# Reworking a 90-residue minibinder against signal peptidase I

The binder covers a patch of signal peptidase I (from Oscillatoriophycideae) made of a short helix, the loops on either side of it, and a second loop region further along the chain. The patch is mixed: greasy side chains and prolines sit among acidic and basic residues. The enzyme itself cuts signal peptides from exported proteins. Everything below, structures and effects on binding alike, comes from a structure prediction model's judgment of the interface, not from an experiment.

Target sequence: MPSESMVPTLQVDDRIFVKRDPTYRPRMGDLIVFQAPVEAIARLDAHPNTLFVKRIVGGPNQTVEVKYGRVLINDKPLAESYASLANYEWGPEKIPNGSYFVLGDNRNYSADSHVWGFLPMEDILGKAYKIYWPANRVRSLLK

Starting binder sequence: SPDVDKAVRRFLFNLIKNVFAELEKKRPDILKEFKSKVKKISTFDEFLEIFAKEILLQPEAKSLGLSPSVVQNKRKHLKKIWKDIVDYLQ

The predicted pose of the binder on its target:
Amino acid sequence: MPSESMVPTLQVDDRIFVKRDPTYRPRMGDLIVFQAPVEAIARLDAHPNTLFVKRIVGGPNQTVEVKYGRVLINDKPLAESYASLANYEWGPEKIPNGSYFVLGDNRNYSADSHVWGFLPMEDILGKAYKIYWPANRVRSLLK
Amino acid sequence: SPDVDKAVRRFLFNLIKNVFAELEKKRPDILKEFKSKVKKISTFDEFLEIFAKEILLQPEAKSLGLSPSVVQNKRKHLKKIWKDIVDYLQ
Repeated sequence: MPSESMVPTLQVDDRIFVKRDPTYRPRMGDLIVFQAPVEAIARLDAHPNTLFVKRIVGGPNQTVEVKYGRVLINDKPLAESYASLANYEWGPEKIPNGSYFVLGDNRNYSADSHVWGFLPMEDILGKAYKIYWPANRVRSLLK
Repeated sequence: SPDVDKAVRRFLFNLIKNVFAELEKKRPDILKEFKSKVKKISTFDEFLEIFAKEILLQPEAKSLGLSPSVVQNKRKHLKKIWKDIVDYLQ
């Protein structure tokens, strides 16, 4: 499990608060917590109970592509000040209804949707909203 | 919809049965080990771990359209039928 996948947004050993609200409707740019994807269990020896944190960069029925190091949504560049340049290409592909495309902010050190595809909404456990530890890193993850 | 959910579960179970039949034919060693491991479990998470690691990456699964991606998209349906799958193998 690449604990560096959200660097610099989340550092290794950051402790985060997660809001677990059954009425939560995932939004573009949210940092979300979800169960280990089946690809990660199969290929990366993840346990099903392992929690992953990634950013939503594409939502249902949008066309997503990774090209020239950046995400394109419906053929338009996504503003991504939070993310490093990707060294891979992906898509274009339409995101199924009820699913999301999620990437780590540390693009080249993240096993995310560019490796294992789309994340169904049902597998999203909550939204990361605050770093609470260590003390010098305490901050809101919300805009 | 309940009717769509039941149809997806039936489709998924049949797909998995076909993969087991192909493994019995071509890689009975893999299927035998899988059967042995799933005898000892009591939770879906245990089943999913073994299933993903032992079955989903096999060429026999891929050739019939079963993959980690398919299971990811049908994880909730697999959770509803996994005990029936284990029973089928007995």

The starting binder uses two helices and a loop. On its helix 3, D45, L48, E49, A52 and K53 face target residues I41, A42, D45, H47 and P48. L57, in the loop after it, sits against the target's A42 and R43. On helix 5, P68, V71, Q72, R75 and K76 cover the target's Q35 to E39, plus P120, E122 and D123.

Each variant below was built on the parent sequence, meaning the best design up to that point. Try to guess each outcome from the substitutions before reading on.

## 1. L48N, P68E and S69Q

This variant combined L48N on helix 3 with P68E and S69Q at the start of helix 5. It is expected to hurt binding badly, so the parent sequence stayed. In the parent, L48 lay against the target's I41, P68 covered V38 and E39, and S69 only grazed E39. The variant had no reliable predicted placement, so its new contacts can't be read. One plausible factor is that P68E puts a negative charge beside the target's E39, but the three changes can't be separated.

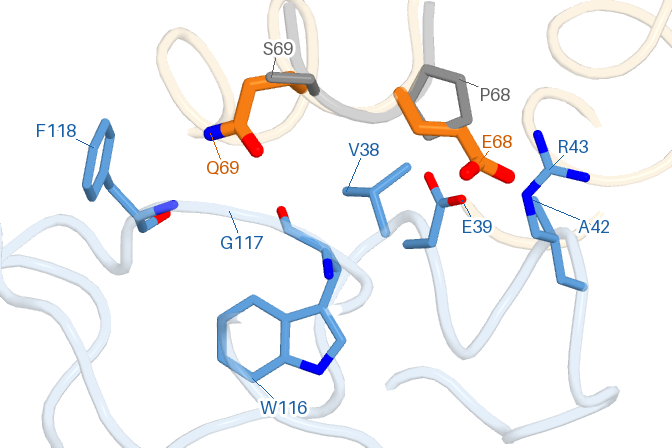
Close-up of P68E and S69Q laid onto the earlier design's pose, with old side chains in gray, new ones in orange and target residues, including V38 and E39, in blue. These views use one predicted model apiece and draw its polar contacts as dashes; the discussion ignores those that don't recur across predictions.

## 2. L48F

Here L48F was the only substitution, and a large loss is expected from it. The parent was kept. L48 sits mid-helix 3 and touched the target's I41. Phenylalanine is also greasy, yet the model could no longer place the binder with confidence. The ring's greater bulk may be the problem, though without a trustworthy pose that remains a guess.

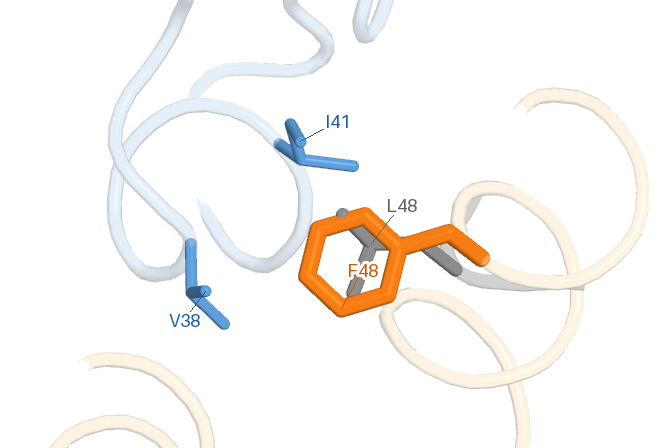
Close-up of L48F with the target's V38 and I41.

## 3. L57Y, Q72I and K76R

L57Y in the loop was joined by Q72I and K76R on helix 5. The combination is expected to be far worse than the parent, which carried on unchanged. Before, L57 rested on the target's A42 and R43, and K76 formed a salt bridge with E122. Q72 did the most: it touched P37, V38 and P120, and its side chain hydrogen-bonded to D123 and to the backbone of V38. Isoleucine's side chain can't make those hydrogen bonds, which may have contributed. The predicted complex was too uncertain to assign blame.

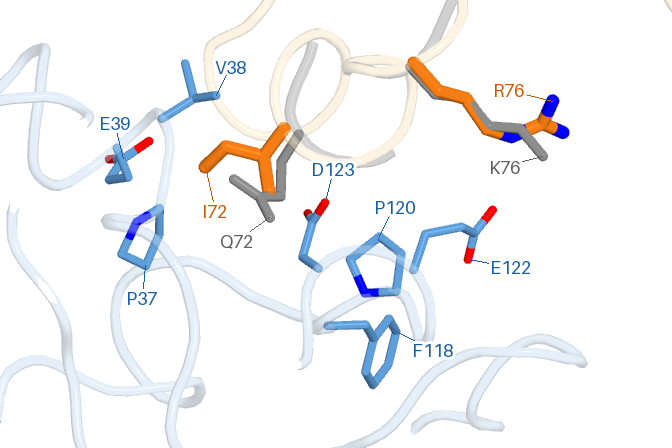
Close-up of Q72I and K76R laid onto the earlier design's pose, near the target's V38, P120, E122 and D123.

## 4. E49S, Q72E and K76Y

With E49S on helix 3 and Q72E and K76Y on helix 5, this variant is also expected to hurt severely, and it was dropped. E49 had touched the target's I41 and P48 and hydrogen-bonded to H47, while Q72 and K76 made the contacts described above. No dependable interface was predicted for the new side chains. Charge is a likely part of the story, since Q72E would bring a negative group towards the target's D123. The variant doesn't show how much each change cost.

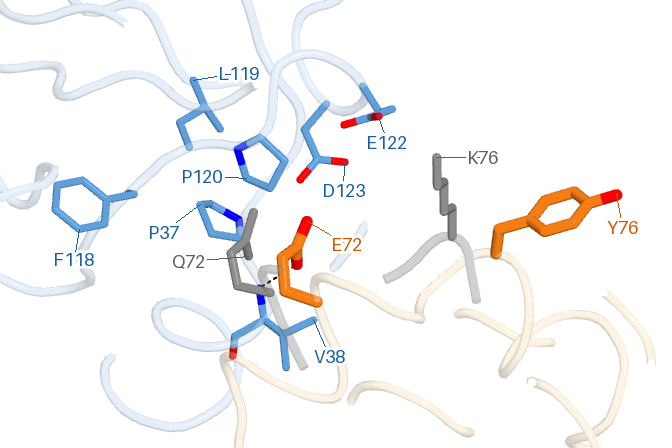
Close-up of Q72E and K76Y with the target's V38, P120, E122 and D123.

## 5. K76R

K76R, tested alone, is expected to make essentially no difference, and the parent sequence was retained. K76 lies towards the end of helix 5, where it both leaned against the target's E122 and formed a salt bridge with it. R76 kept the salt bridge but lost the closer packing. Both side chains are positively charged, which probably explains why the swap was tolerated.

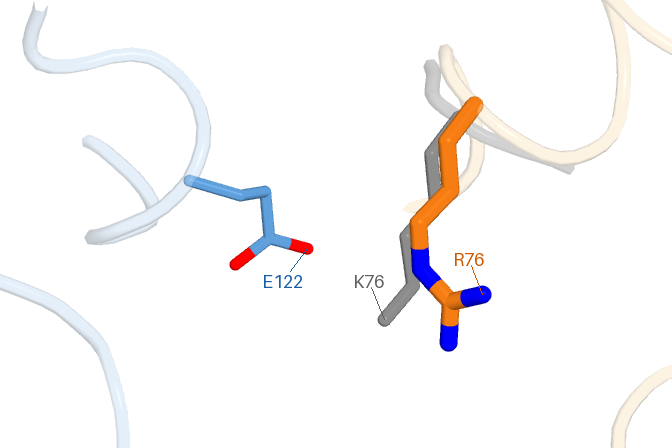
Close-up of K76R with the target's E122.

## 6. N14V, D45E and Q72K

This variant changed N14V on helix 1, D45E on helix 3 and Q72K on helix 5. The model expects it to hurt a great deal, so it went no further. N14 had no steady contact with the target, the binder's D45 touched P48, and Q72 held its hydrogen bonds to D123 and to the backbone of V38. The binder's position became unclear in the prediction, so the contacts don't tell us which substitution mattered.

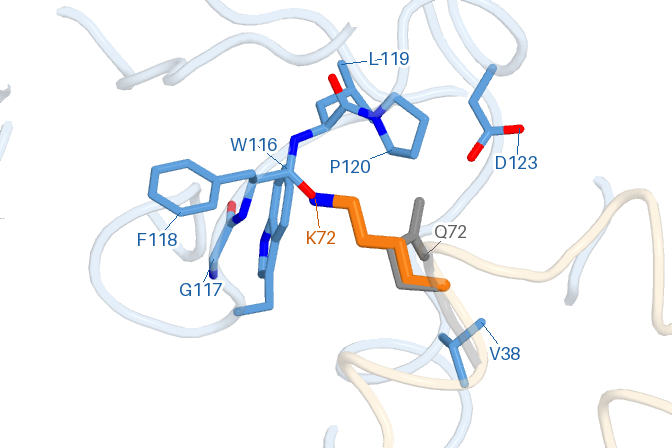
Close-up of Q72K laid onto the earlier design's pose, with the target's V38, F118, P120 and D123 among the residues drawn.

## 7. E49I

The single substitution E49I is expected to help, and it became the new parent sequence. On helix 3, E49 had touched the target's I41 and P48 and hydrogen-bonded to H47. I49 kept only the contact with P48. Nearby, K53 gained contact with A42, while K76 drew back from E122. On a simple count this looks like a loss, so the contacts don't fully explain the gain. A greasy side chain may simply suit P48 better than a charged one.

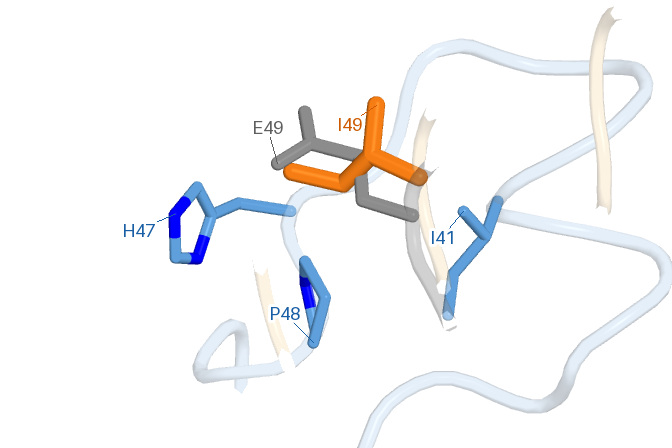
Close-up of E49I with the target's I41, H47 and P48.

## 8. K53S

K53S, one helical turn further along helix 3, is expected to hurt, so the parent with I49 stayed in place. K53 had touched the target's A42 and formed a salt bridge with the target's D45. S53 made only marginal contact with A42. Serine is short and uncharged, so losing the attraction to D45 is the likeliest reason for the drop.

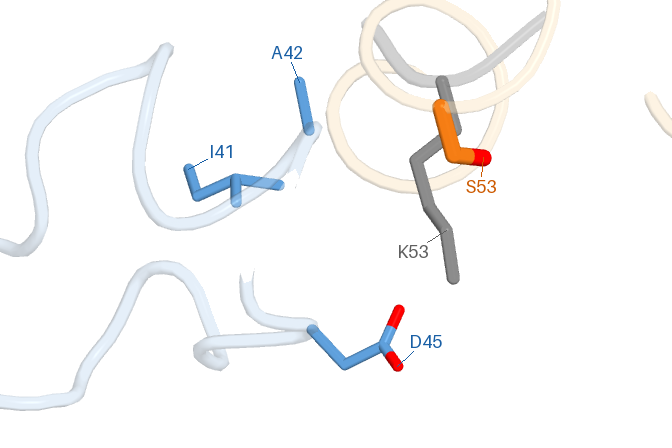
Close-up of K53S with the target's I41, A42 and D45.

## 9. N73F

N73F on helix 5 is expected to improve binding, and it was carried forward. N73 had sat at the edge of the interface, with only slight contact with the target's P120. F73 settled against both P120 and S99. The larger, aromatic side chain probably covers this proline-containing surface better than asparagine did.

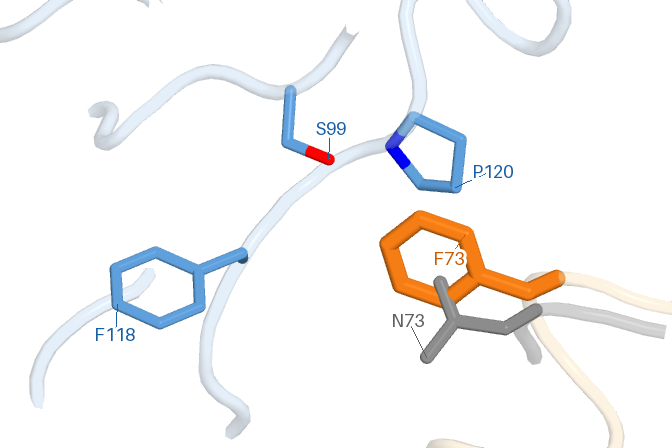
Close-up of N73F with the target's S99, F118 and P120.

## 10. D3A

For D3A, near the start of helix 1, the expected effect is negligible, and the parent sequence didn't change. Neither D3 nor A3 had a steady contact with the target. With nothing gained or lost at the interface, a flat result is unsurprising.

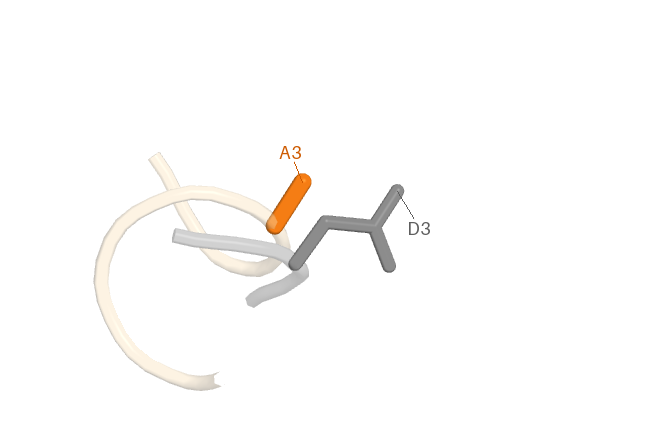
Close-up of D3A, with no target residue close enough to be drawn.

## 11. Q72K

Q72K was now tried by itself, and it is expected to hurt. The parent kept its glutamine. Q72 had touched the target's P37, V38 and P120 and hydrogen-bonded to D123 and to the backbone of V38. K72 found new partners: a salt bridge with E39 and hydrogen bonds to the backbone of W116 and F118. It gave up P37 and both of the original hydrogen bonds. The new polar contacts apparently didn't repay what the glutamine had provided, a reminder that more interactions need not mean a better interface.

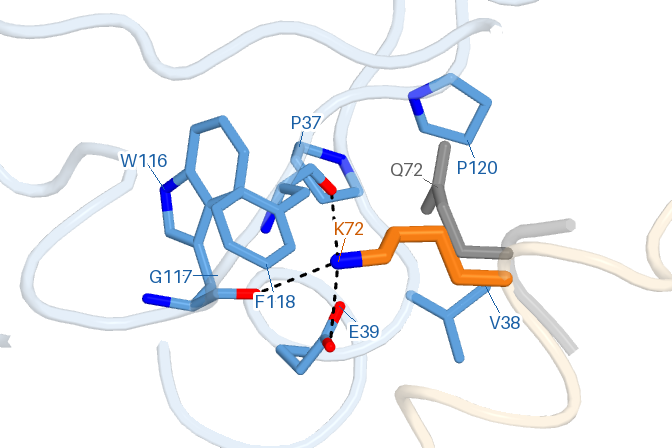
Close-up of Q72K with the target's V38, E39, W116, F118 and P120 among the residues drawn.

## 12. D3A, F11E and V71L

This variant brought back D3A and added F11E on helix 1 and V71L on helix 5. Together they are expected to help, and all three joined the parent sequence. Neither position 3 nor position 11 had steady contact with the target before or after. V71 had touched the target's V38, and L71 still did, while neighboring Q72 lost its own contact with V38's side chain. D3A had done nothing noticeable alone on this same parent, so the gain probably involves F11E, V71L or the combination. The contacts don't say which.

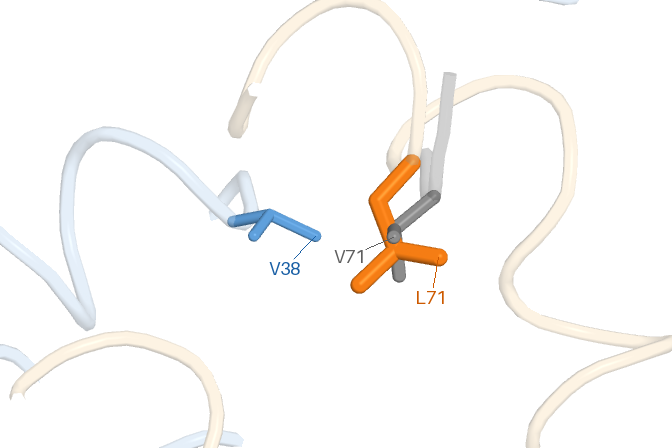
Close-up of V71L with the target's V38.

## 13. K53H, Q72P and K76H

K53H on helix 3 was combined with Q72P and K76H on helix 5. A large loss is expected, and the parent was left as it was. K53 had touched the target's A42 and D45, with a salt bridge to D45. Q72 still hydrogen-bonded to D123 and to the backbone of V38, and K76 was only lightly in contact with E122. The variant's pose couldn't be trusted. Proline's side chain can't form glutamine's hydrogen bonds, which may be one cause among several.

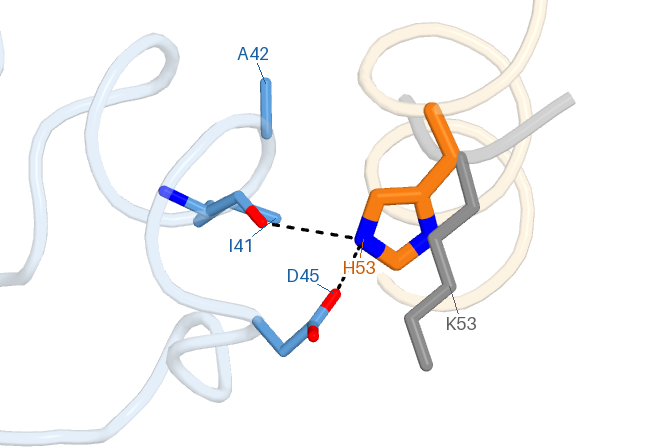
Close-up of K53H with the target's I41, A42 and D45.

## 14. F73V

F73V is expected to hurt, so F73 remained in the parent sequence. The phenylalanine had by now settled against the target's S99, F118 and P120. V73 kept only a faint contact with P120, although Q72 regained its contact with V38. Valine is greasy too, but it is smaller and not aromatic, so it probably can't cover the same surface.

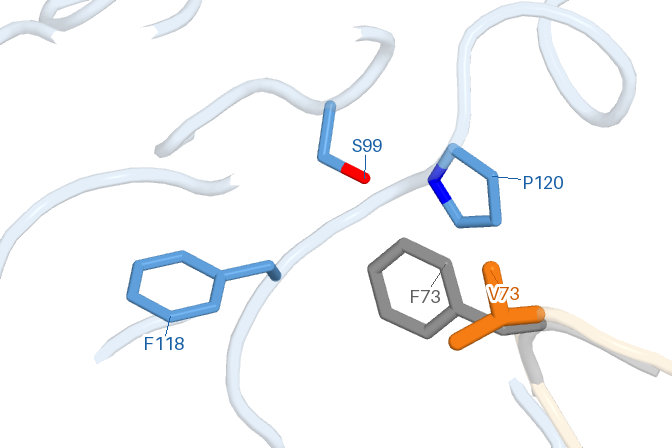
Close-up of F73V with the target's S99, F118 and P120.

## 15. D45Y, Q72I and R75K

D45Y on helix 3 came with Q72I and R75K on helix 5, and this variant is expected to be much worse than the parent, which stood. The binder's D45 had touched the target's P48 and hydrogen-bonded to N49, Q72 had its usual pair of hydrogen bonds, and R75 hydrogen-bonded to the backbone of A36. None of the replacements could be placed reliably. Losing glutamine's polar side chain may again have mattered, but its share can't be isolated.

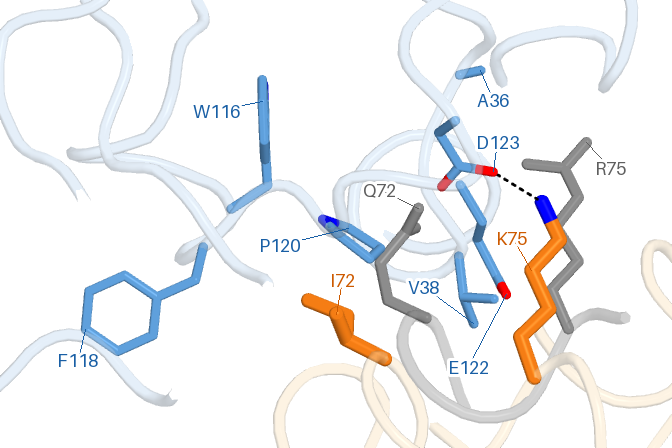
Close-up of Q72I and R75K with the target's A36, V38, P120 and D123 among the residues drawn.

## 16. L57F

L57F, in the loop after helix 3, is expected to hurt severely, and the parent kept its leucine. Locally it looked fine: F57 held on to the target's A42 and R43 and added E39, and I49 gained I41. Elsewhere, however, K53 lost its packing against D45, P68 lost V38 and F73 lost S99. The bulkier ring may have shifted the binder enough to loosen these other contacts.

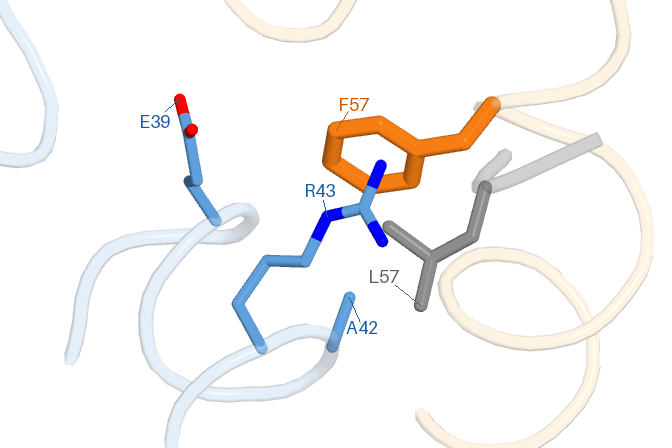
Close-up of L57F with the target's E39, A42 and R43.

## 17. L57K

L57K is likewise expected to cause a large loss, and it was set aside. K57 stayed against the target's A42 but gave up R43. K53 also lost A42, while K76 regained contact with E122. A positive charge near the target's R43 is probably unwelcome.

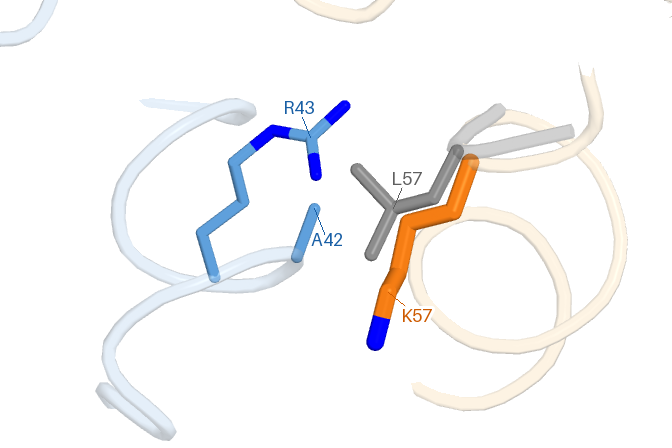
Close-up of L57K with the target's A42 and R43.

## 18. L57Y

L57Y, this time on its own, is expected to hurt badly, and the parent sequence stood. Y57 touched the target's E39, A42 and R43 and even hydrogen-bonded to E39. In exchange, K53 lost its packing against D45, and P68 let go of both V38 and E39. As with phenylalanine, the ring's size may have disturbed the surroundings more than its own contacts helped.

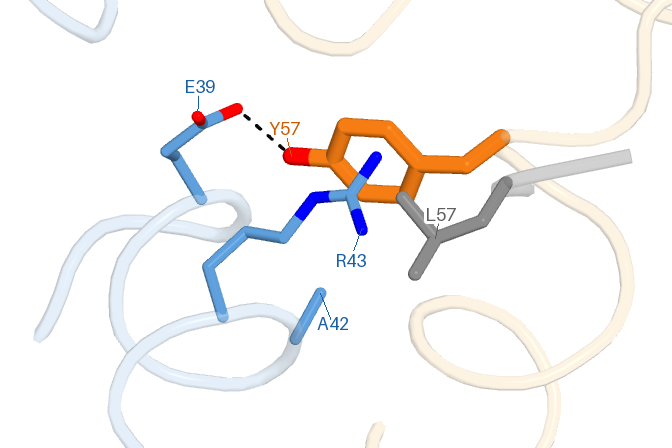
Close-up of L57Y with the target's E39, A42 and R43.

## The best design and what this target wants

The best design is the parent sequence as it stood after variant 12, carrying D3A, F11E, E49I, V71L and N73F. It is expected to bind far better than the starting binder, though whether it binds at all is untested.

Final binder sequence: SPAVDKAVRRELFNLIKNVFAELEKKRPDILKEFKSKVKKISTFDEFLIIFAKEILLQPEAKSLGLSPSVLQFKRKHLKKIWKDIVDYLQ

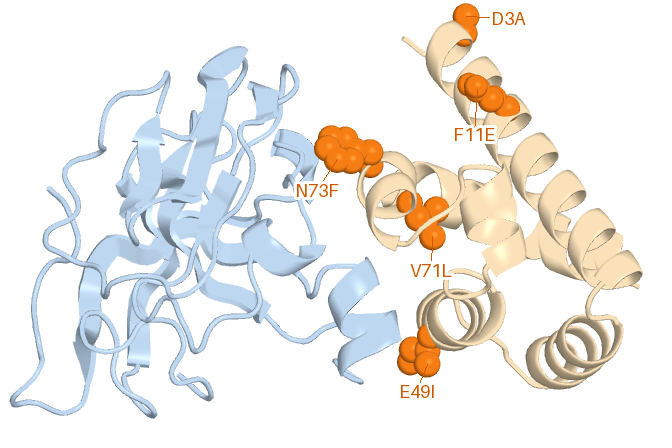
The whole final complex, with the target in pale blue, the binder in pale orange and the side chains that differ from the start as orange spheres.

The predictions favor a greasy, well-fitted helix 3 and loop. Position 48 wants leucine facing the target's I41, since even phenylalanine was expected to cost a lot. Position 49 does better with isoleucine than with glutamate against P48. Position 57 is the strictest: leucine suits A42 and R43, while phenylalanine, tyrosine and lysine were each expected to fail badly. Position 53 wants a lysine to pair with the target's D45, and shortening it to serine hurt.

On helix 5, glutamine at 72 is worth protecting for its hydrogen bonds to D123 and to V38's backbone. Lysine there was expected to hurt on its own, while isoleucine, glutamate and proline appeared only in failed combinations. Position 73 favors a large aromatic side chain against S99, F118 and P120, because both asparagine and valine did worse. Position 76 accepts lysine or arginine opposite E122. Leucine at 71 is compatible with V38, but its own benefit is unproven. P68, R75 and the binder's D45 make useful-looking contacts, yet they were changed only alongside other residues, so keeping them is a cautious choice, not a demonstrated need.

The things to avoid are extra bulk at 48 and 57, loss of the positive charge at 53, and trading away Q72's hydrogen bonds for new ones. It also pays to look beyond the substituted residue, because at position 57 a side chain could gain contacts of its own while the rest of the interface was predicted to suffer.